Side-chain swaps in a minibinder against PxpB

The target was the 5-oxoprolinase subunit PxpB from Actinomycetes.

Target sequence: MRLRRCGTNAVLVEVDSLDEVEAVRAAVAAAGLPDVVELVPAARTVLVATRPGGLPAVRRVLADADLAHRSATGSAEVVIPVTYDGPDLDLVAETAGLTRAEVVELHSGAEYQVAFCGFAPGFAYLVGLPDPLRQPRLDSPRTRVPAGSVGVAGEYTAAYPRATPGGWRLIGRTDAPLFDPRRPAPALLAPGDRVRFEATR

Starting binder sequence: MKEKFFKAFVKLVKELMPGISDEQIQIVADDFLPYYFKRMDKAEDDEEEYQEVVDELLDFIEEEAELWKENR

Modelled complex:
Amino acid sequence: MRLRRCGTNAVLVEVDSLDEVEAVRAAVAAAGLPDVVELVPAARTVLVATRPGGLPAVRRVLADADLAHRSATGSAEVVIPVTYDGPDLDLVAETAGLTRAEVVELHSGAEYQVAFCGFAPGFAYLVGLPDPLRQPRLDSPRTRVPAGSVGVAGEYTAAYPRATPGGWRLIGRTDAPLFDPRRPAPALLAPGDRVRFEATR
Amino acid sequence: MKEKFFKAFVKLVKELMPGISDEQIQIVADDFLPYYFKRMDKAEDDEEEYQEVVDELLDFIEEEAELWKENR
């Protein structure tokens, strides 16, 4: 599900099927939000119009409905595809006493959970990092870590939603949209979410 | 300046992320504040460079805070 803002008091909800249109319409209707003034379903969209200040409550209802849908379809775990070609992959392997392939196997084979959010929206500190992969930060942080970079530091792993300075050791990259304001919940990851990384190529 | 900045940063983070602990705020701060503070220290005797680093840090803080506020 994706959201498109229509001025200050309306949102267009984009979905992939008519069944999803009805599910969205029903969820918003069932919430009984007093500031919702219009609810217009179409083939692949639902327009939700509100009184001023009504959109935050609508976004909350839509975020909850999207999460329930993912859980109902067996998507209870977020899978993030990773290309393990990070500039520090060899350094991490050396520090861990492992091969590159073993680092990739351990990192992608673990089950993670979001512990808390970073300062950049969409940055999530993941716990569950296997002990051999616990890393110090770089001695000299990068001036610019590219968006989508996947790194490790201390007991945590994370993906960078935006380019920032950073000292995490970078093992890979993802094209997954870690922050997308068009989603009902703009951050891909929220505290408590279960996460796995999937190696690509 | 660093101490006053850190107290202001903690206050901002608690506003943006209700429920975050003080320990977690320190982890968040440790991921980027030392980078800027170290550069400020190296520029101690160069007022123009020092101010450039301060402005860069404030721009970063403002940009990320605005994203949080716009997408609540």

All structures and effects on binding were predicted rather than measured, and may be mistaken.

The first mutant, F9→V, ranked far lower than the starting binder, which remained the template. In the binder's first helix, F9 had rested against target F119, and with valine the binder could not be placed reliably. The shorter side chain probably left a gap beside the target's ring.

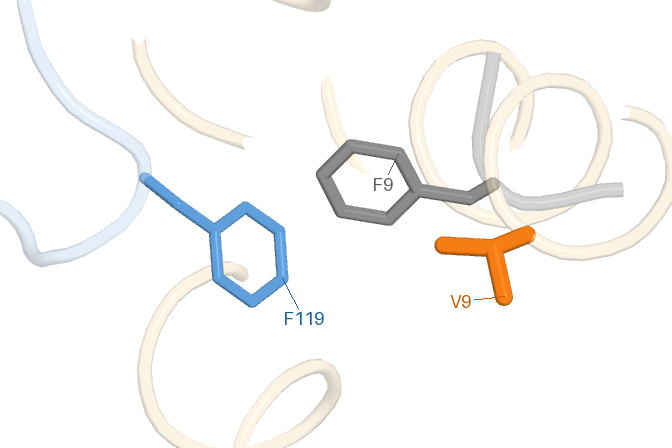
F9→V beside target F119, overlaid on the earlier pose, with the old side chain gray, the new one orange and the target blue. The close-ups each come from a single predicted structure, whose polar contacts are dashed; the text follows the consensus of the predictions, so the two can differ.

With V28→N, predicted affinity fell sharply. This second-helix valine had lain against target F116, G118, F119 and Y125, and the mutant had no dependable binding mode. In this setting, burying a polar amide may have cost more than it returned.

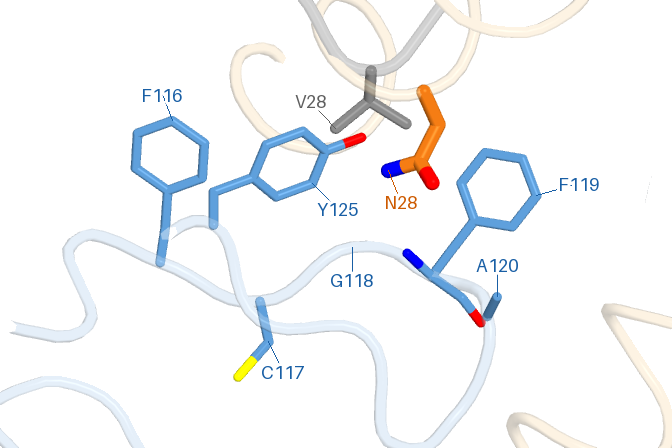
V28→N with target residues F116 to A120 and Y125.

F9→V/L12→F/M17→L also ranked far lower. Binder position 12 still met target F119, but V9 made no lasting contact, and L17, in a loop, kept target C117 while losing G118 and F119. A ring at position 12 apparently could not compensate for the thinner cover elsewhere around F119.

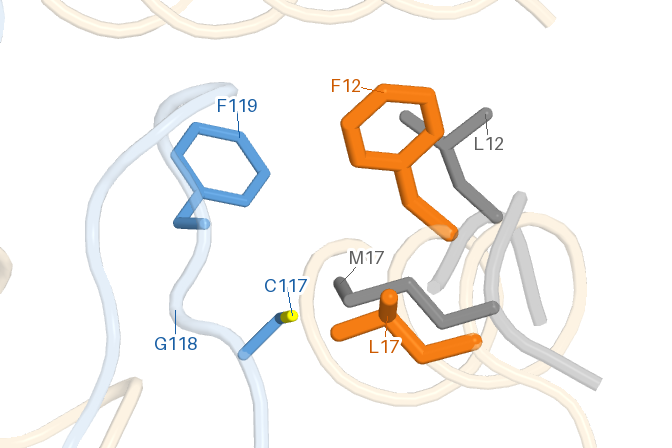
M17→L and L12→F with target C117, G118 and F119.

Predicted affinity was lower for I20→N/I61→F/E63→I. Binder N20 only grazed target F116 and C117, F61 met target F119 as isoleucine had, and I63 brushed target R162. These small differences did not explain the loss.

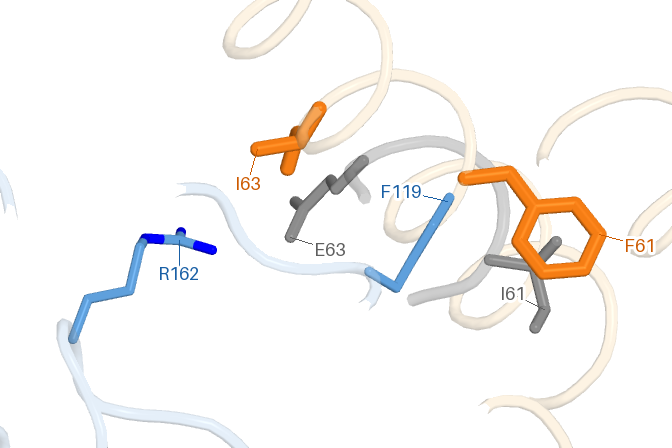
I61→F and E63→I with target F119 and R162.

K38→Q/I61→M/E64→M ranked higher and became the template. In the third helix, M61 retained the contact with target F119. M64 gave up glutamate's salt bridge to target R162 and its contact with P121, but lay against F119, A120 and R162. Binder Q38 came just within reach of target D139 and P141. Flexible, uncharged methionines may suit the edge of this hydrophobic patch, although no single swap could be credited.

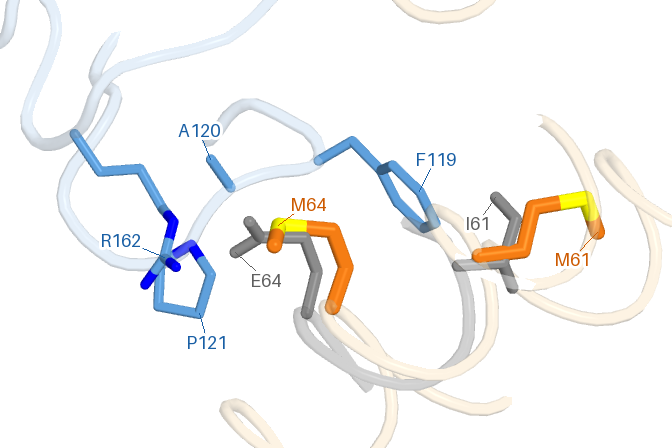
E64→M and I61→M with target F119, A120, P121 and R162.

When V28→N was made on this template, predicted affinity rose, and the swap was kept. Valine had contacted target F116, F119 and Y125, whereas asparagine hydrogen-bonded to the backbone of C117 and F119 and sat against G118 and Y125. Binder F32 also gained contacts with target G118, A120 and F123. An amide can repay its burial by pairing with backbone groups. Since the same swap had ranked far lower before, the intervening changes presumably made that geometry accessible.

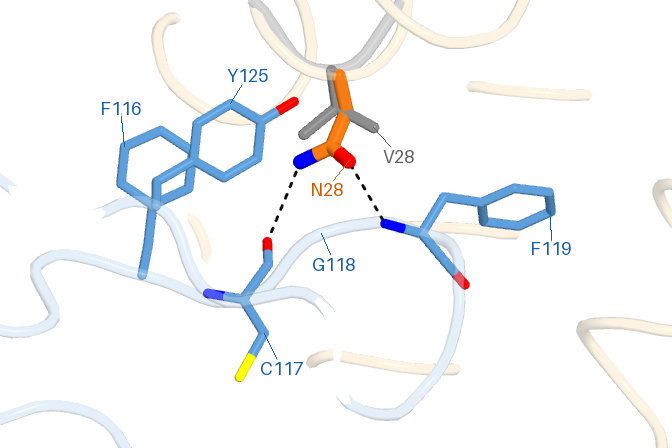
V28→N with target residues F116 to F119 and Y125.

L57→M left predicted affinity essentially unchanged and was not retained. Neither side chain at this third-helix position engaged the target consistently.

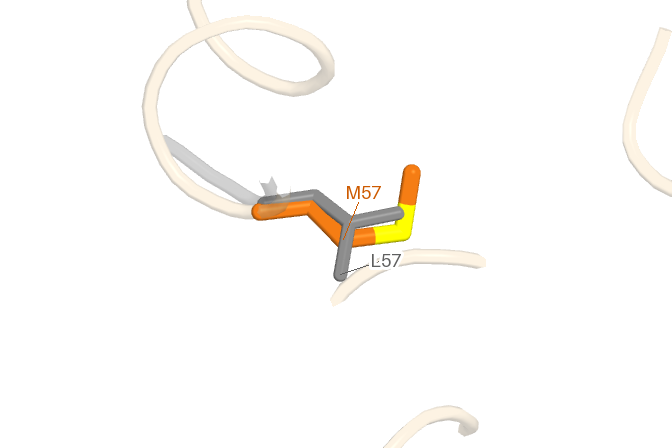
L57→M, with no target residue near enough to be shown.

The W68→V mutant ranked lower. Tryptophan had spanned target C117 and P121 and hydrogen-bonded to the F119 backbone, while valine retained only P121. Binder M64 picked up target P121, but binder F32 lost target G118. The decline probably reflected valine's shorter reach and lack of a side-chain hydrogen-bond donor.

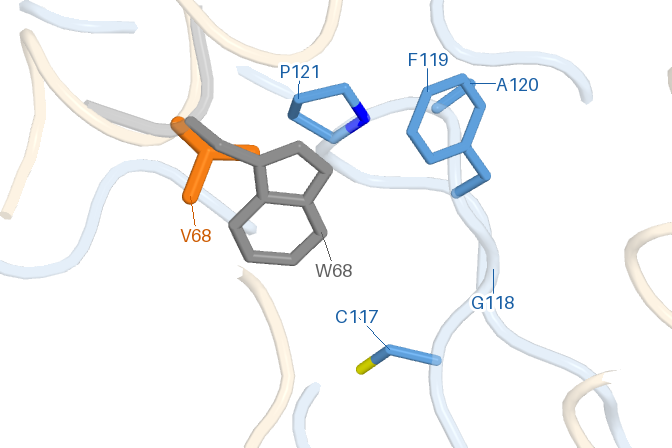
W68→V with target residues C117 to P121.

Predicted affinity fell steeply with L12→H/Q24→G/F60→Y. Binder L12 and F60 had flanked target F119, and Q24 had rested on target F116. No trustworthy complex emerged for the mutant. Added polarity around F119 or a helix loosened by glycine could have been responsible.

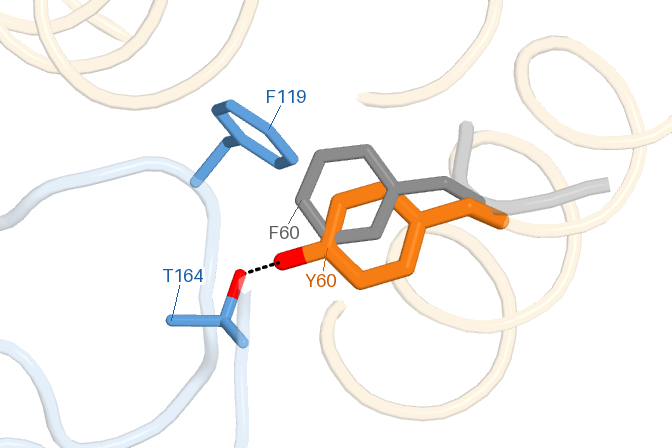
F60→Y with target F119 and T164.

L12→I/V13→I/L16→R likewise ranked far lower, and its position on the target was uncertain. All three original first-helix residues had touched target F119, L16 only lightly. Reshaping that nonpolar surface and placing a charge beside it may have spoiled the fit.

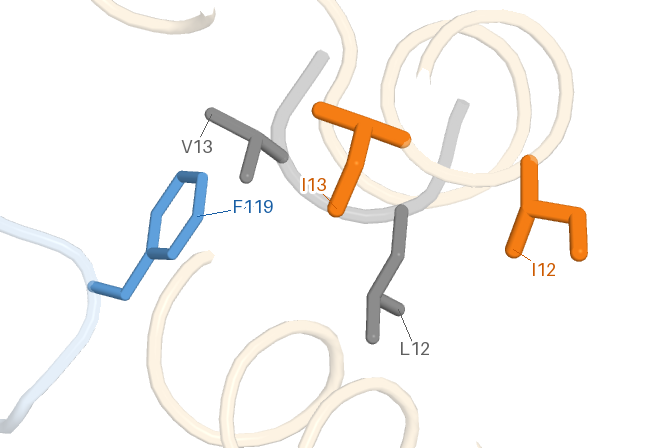
V13→I and L12→I with target F119.

For P34→G/V53→A/E70→R, predicted affinity was higher, and this mutant became the template. Binder P34 had skimmed target P141, and none of the new residues contacted the target persistently. Binder M17 regained a contact with target F119, which suggested a small adjustment of the fold, but the contacts did not otherwise account for the gain.

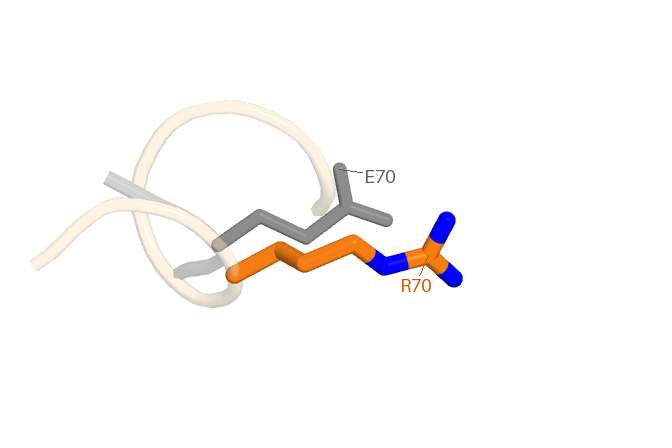
E70→R, with no target residue close enough to appear.

F9→L/D31→T/F32→Y ranked far below this template. L9 and Y32 kept their predecessors' partners. T31 hydrogen-bonded to target Y125, R137 and W168, but being neutral it could not preserve aspartate's salt bridge to R137. Binder M17 also slipped off target F119. The lost charge pairing was a plausible cause, though inseparable from the altered side chains around F119.

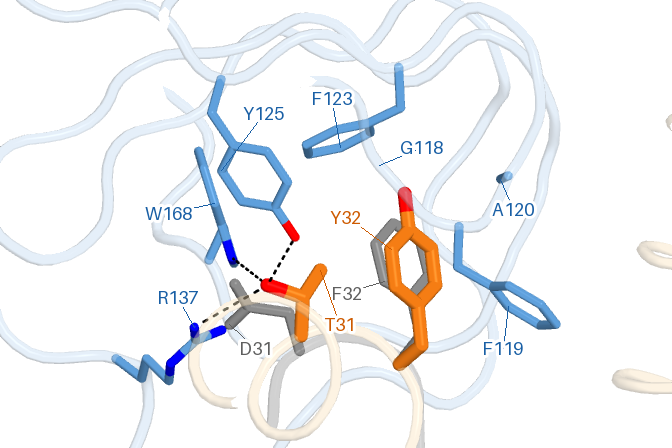
F32→Y and D31→T with target residues including F119, F123, Y125, R137 and W168.

With L16→R/Y35→F/Q38→Y, predicted affinity fell. F35 preserved tyrosine's contacts with target P141, T143 and P165. Binder Q38, which by now hydrogen-bonded to the target D139 backbone and leaned on P141, lost those interactions as tyrosine. Binder positions 16 and 17 both withdrew from target F119, so losses in either region could have mattered.

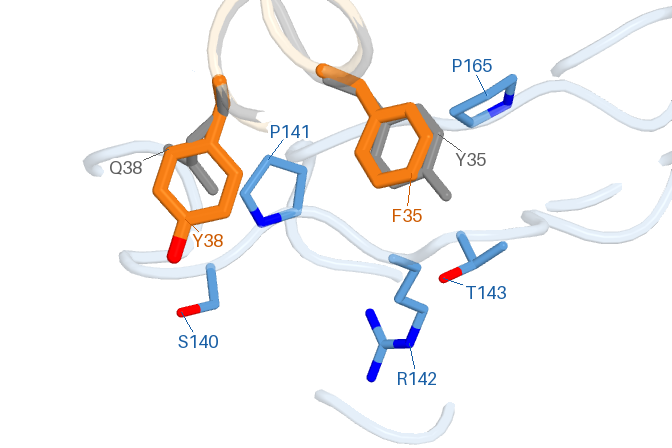
Y35→F and Q38→Y with target S140 to T143 and P165, the earlier binder overlaid on the new pose.

Q24→E/N28→V/M64→E ranked lower. E24 still lay on target F116, and E64 restored its salt bridge to target R162, but V28 offered only nonpolar contact where asparagine had bonded to the backbone of target C117 and F119. The result was consistent with those backbone bonds being valuable, although the swaps were not separated.

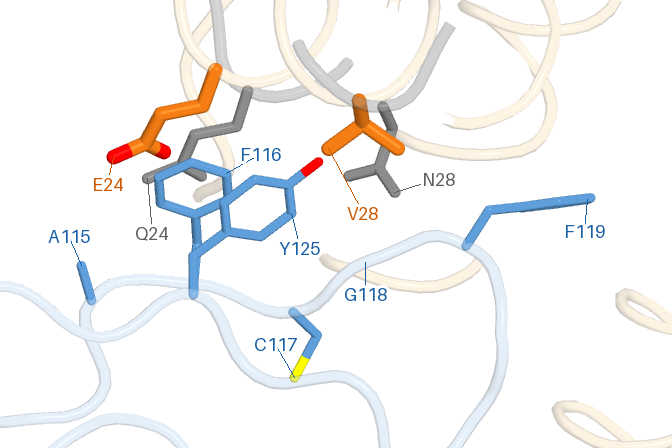
N28→V and Q24→E with target A115 to F119 and Y125.

Predicted affinity was much lower for Y35→W/L67→F/W68→Y. W35 remained against target P141, T143 and P165, and F67 against P121 and R162. Y68 hydrogen-bonded to the backbone of target G118 instead of F119, and left C117 to lie along F119, A120 and P121. That shift, or the extra bulk at positions 35 and 67, may have strained the interface.

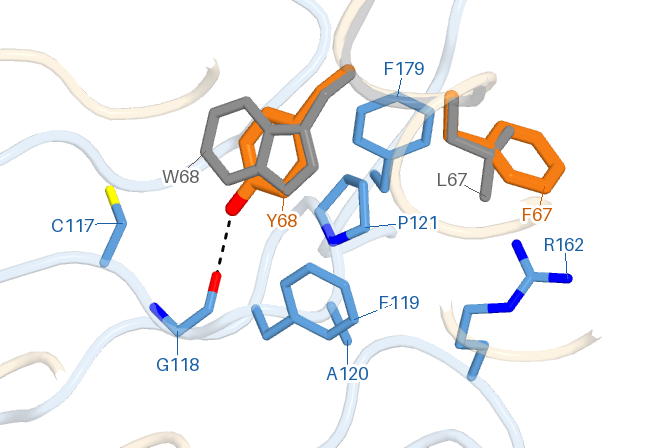
W68→Y and L67→F with target C117 to P121, R162 and F179, the earlier binder overlaid on the new pose.

The M17→T/Y36→W/N71→Q mutant ranked lower. Methionine had stretched across target C117, G118 and F119, whereas threonine scarcely reached C117. W36 kept target P165, Q71 kept P186 but lost F179, and binder Q38 lost its bond to the target D139 backbone. Together these losses probably loosened the fit.

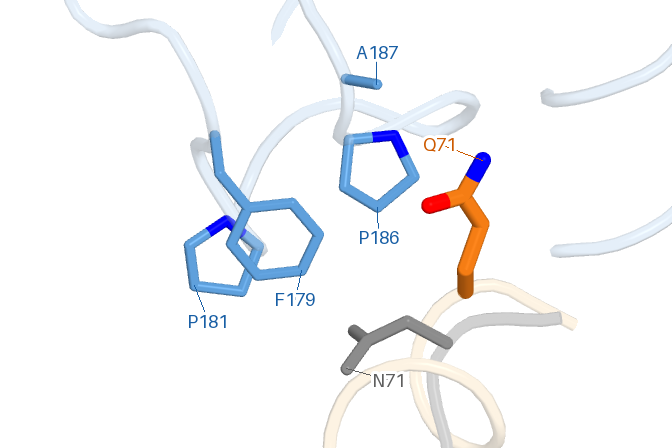
N71→Q with target F179, P181, P186 and A187.

N71→H ranked about level with the template and was not carried forward. Histidine added target P181 to the existing contacts with F179 and P186, while binder F60 lost target T164 and binder L67 lost target R162. The gain and losses may have cancelled.

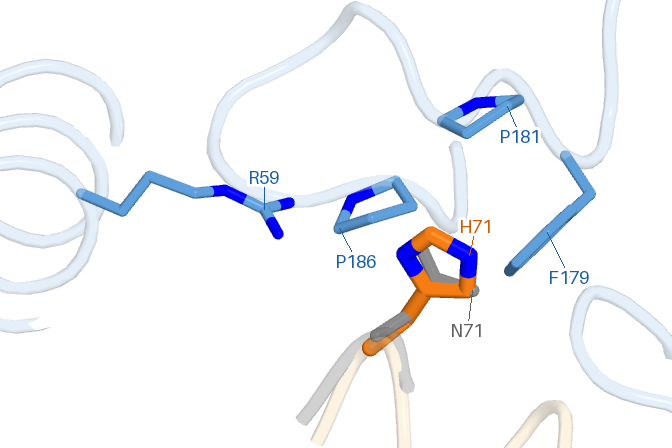
N71→H with target R59, F179, P181 and P186.

Q24→L/D31→T/E63→P brought a large fall in predicted affinity. L24 stayed on target F116 and T31 kept hydrogen bonds to target Y125 and W168, but the salt bridges from D31 to target R137 and from E63 to target R162 disappeared. Contacts also shifted elsewhere, with binder L12, M17 and I27 parting from target F119, C117 and Y156, respectively. Both the lost charges and a proline within the third helix were plausible causes.

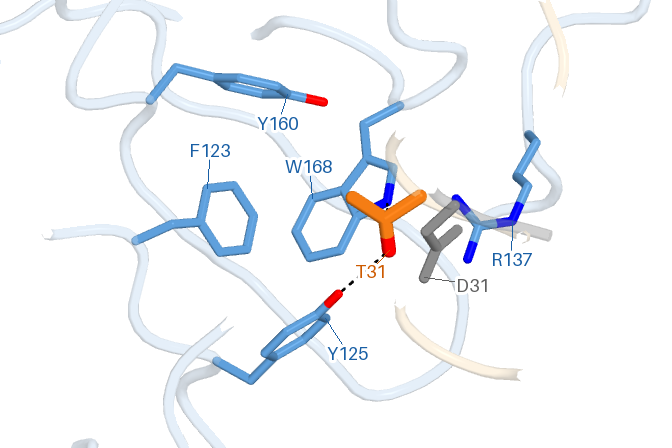
D31→T with target F123, Y125, R137, Y160 and W168, the earlier binder overlaid on the new pose.

The best design overall carried V28→N/P34→G/K38→Q/V53→A/I61→M/E64→M/E70→R. It ranked far higher than the starting binder, and its interface was modelled with confidence.

Best binder sequence: MKEKFFKAFVKLVKELMPGISDEQIQINADDFLGYYFQRMDKAEDDEEEYQEAVDELLDFMEEMAELWKRNR

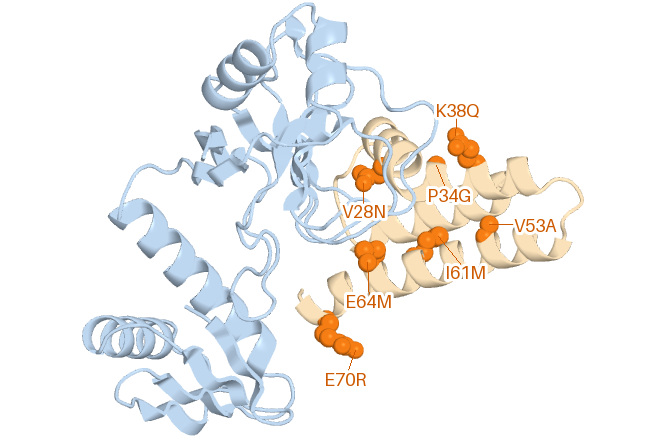
The whole final complex, with the target pale blue, the binder pale orange and side chains that differ from the start as orange spheres.

The predictions favored a binder that enclosed target F119 in nonpolar side chains, supplied here by F9, L12, V13, M17, F32, F60, M61 and M64. The clearest single case was position 9, where phenylalanine was strongly preferred to valine. They also favored hydrogen bonds to the backbone of the same target loop, from a large tryptophan at binder position 68 and a small amide at 28. The amide helped only once Q38, M61 and M64 were present, so a swap rejected on one template could be worth revisiting on another.

Around this center, the favored design paired an acidic D31 with target R137, Y125 and W168, and an acidic E63 with target R162. It laid the aromatic Y35 against target P141, T143 and P165, and extended the Q38 amide to the target D139 backbone. Support for these positions came only from contacts and combined swaps, while positions 57 and 71 each tolerated the one swap tested there alone. The predictions argued against shrinking F9 or W68 and, less directly, against shortening M17, bringing charge or unpaired polar groups near target F119, removing the acid at position 31, or placing proline in the third helix.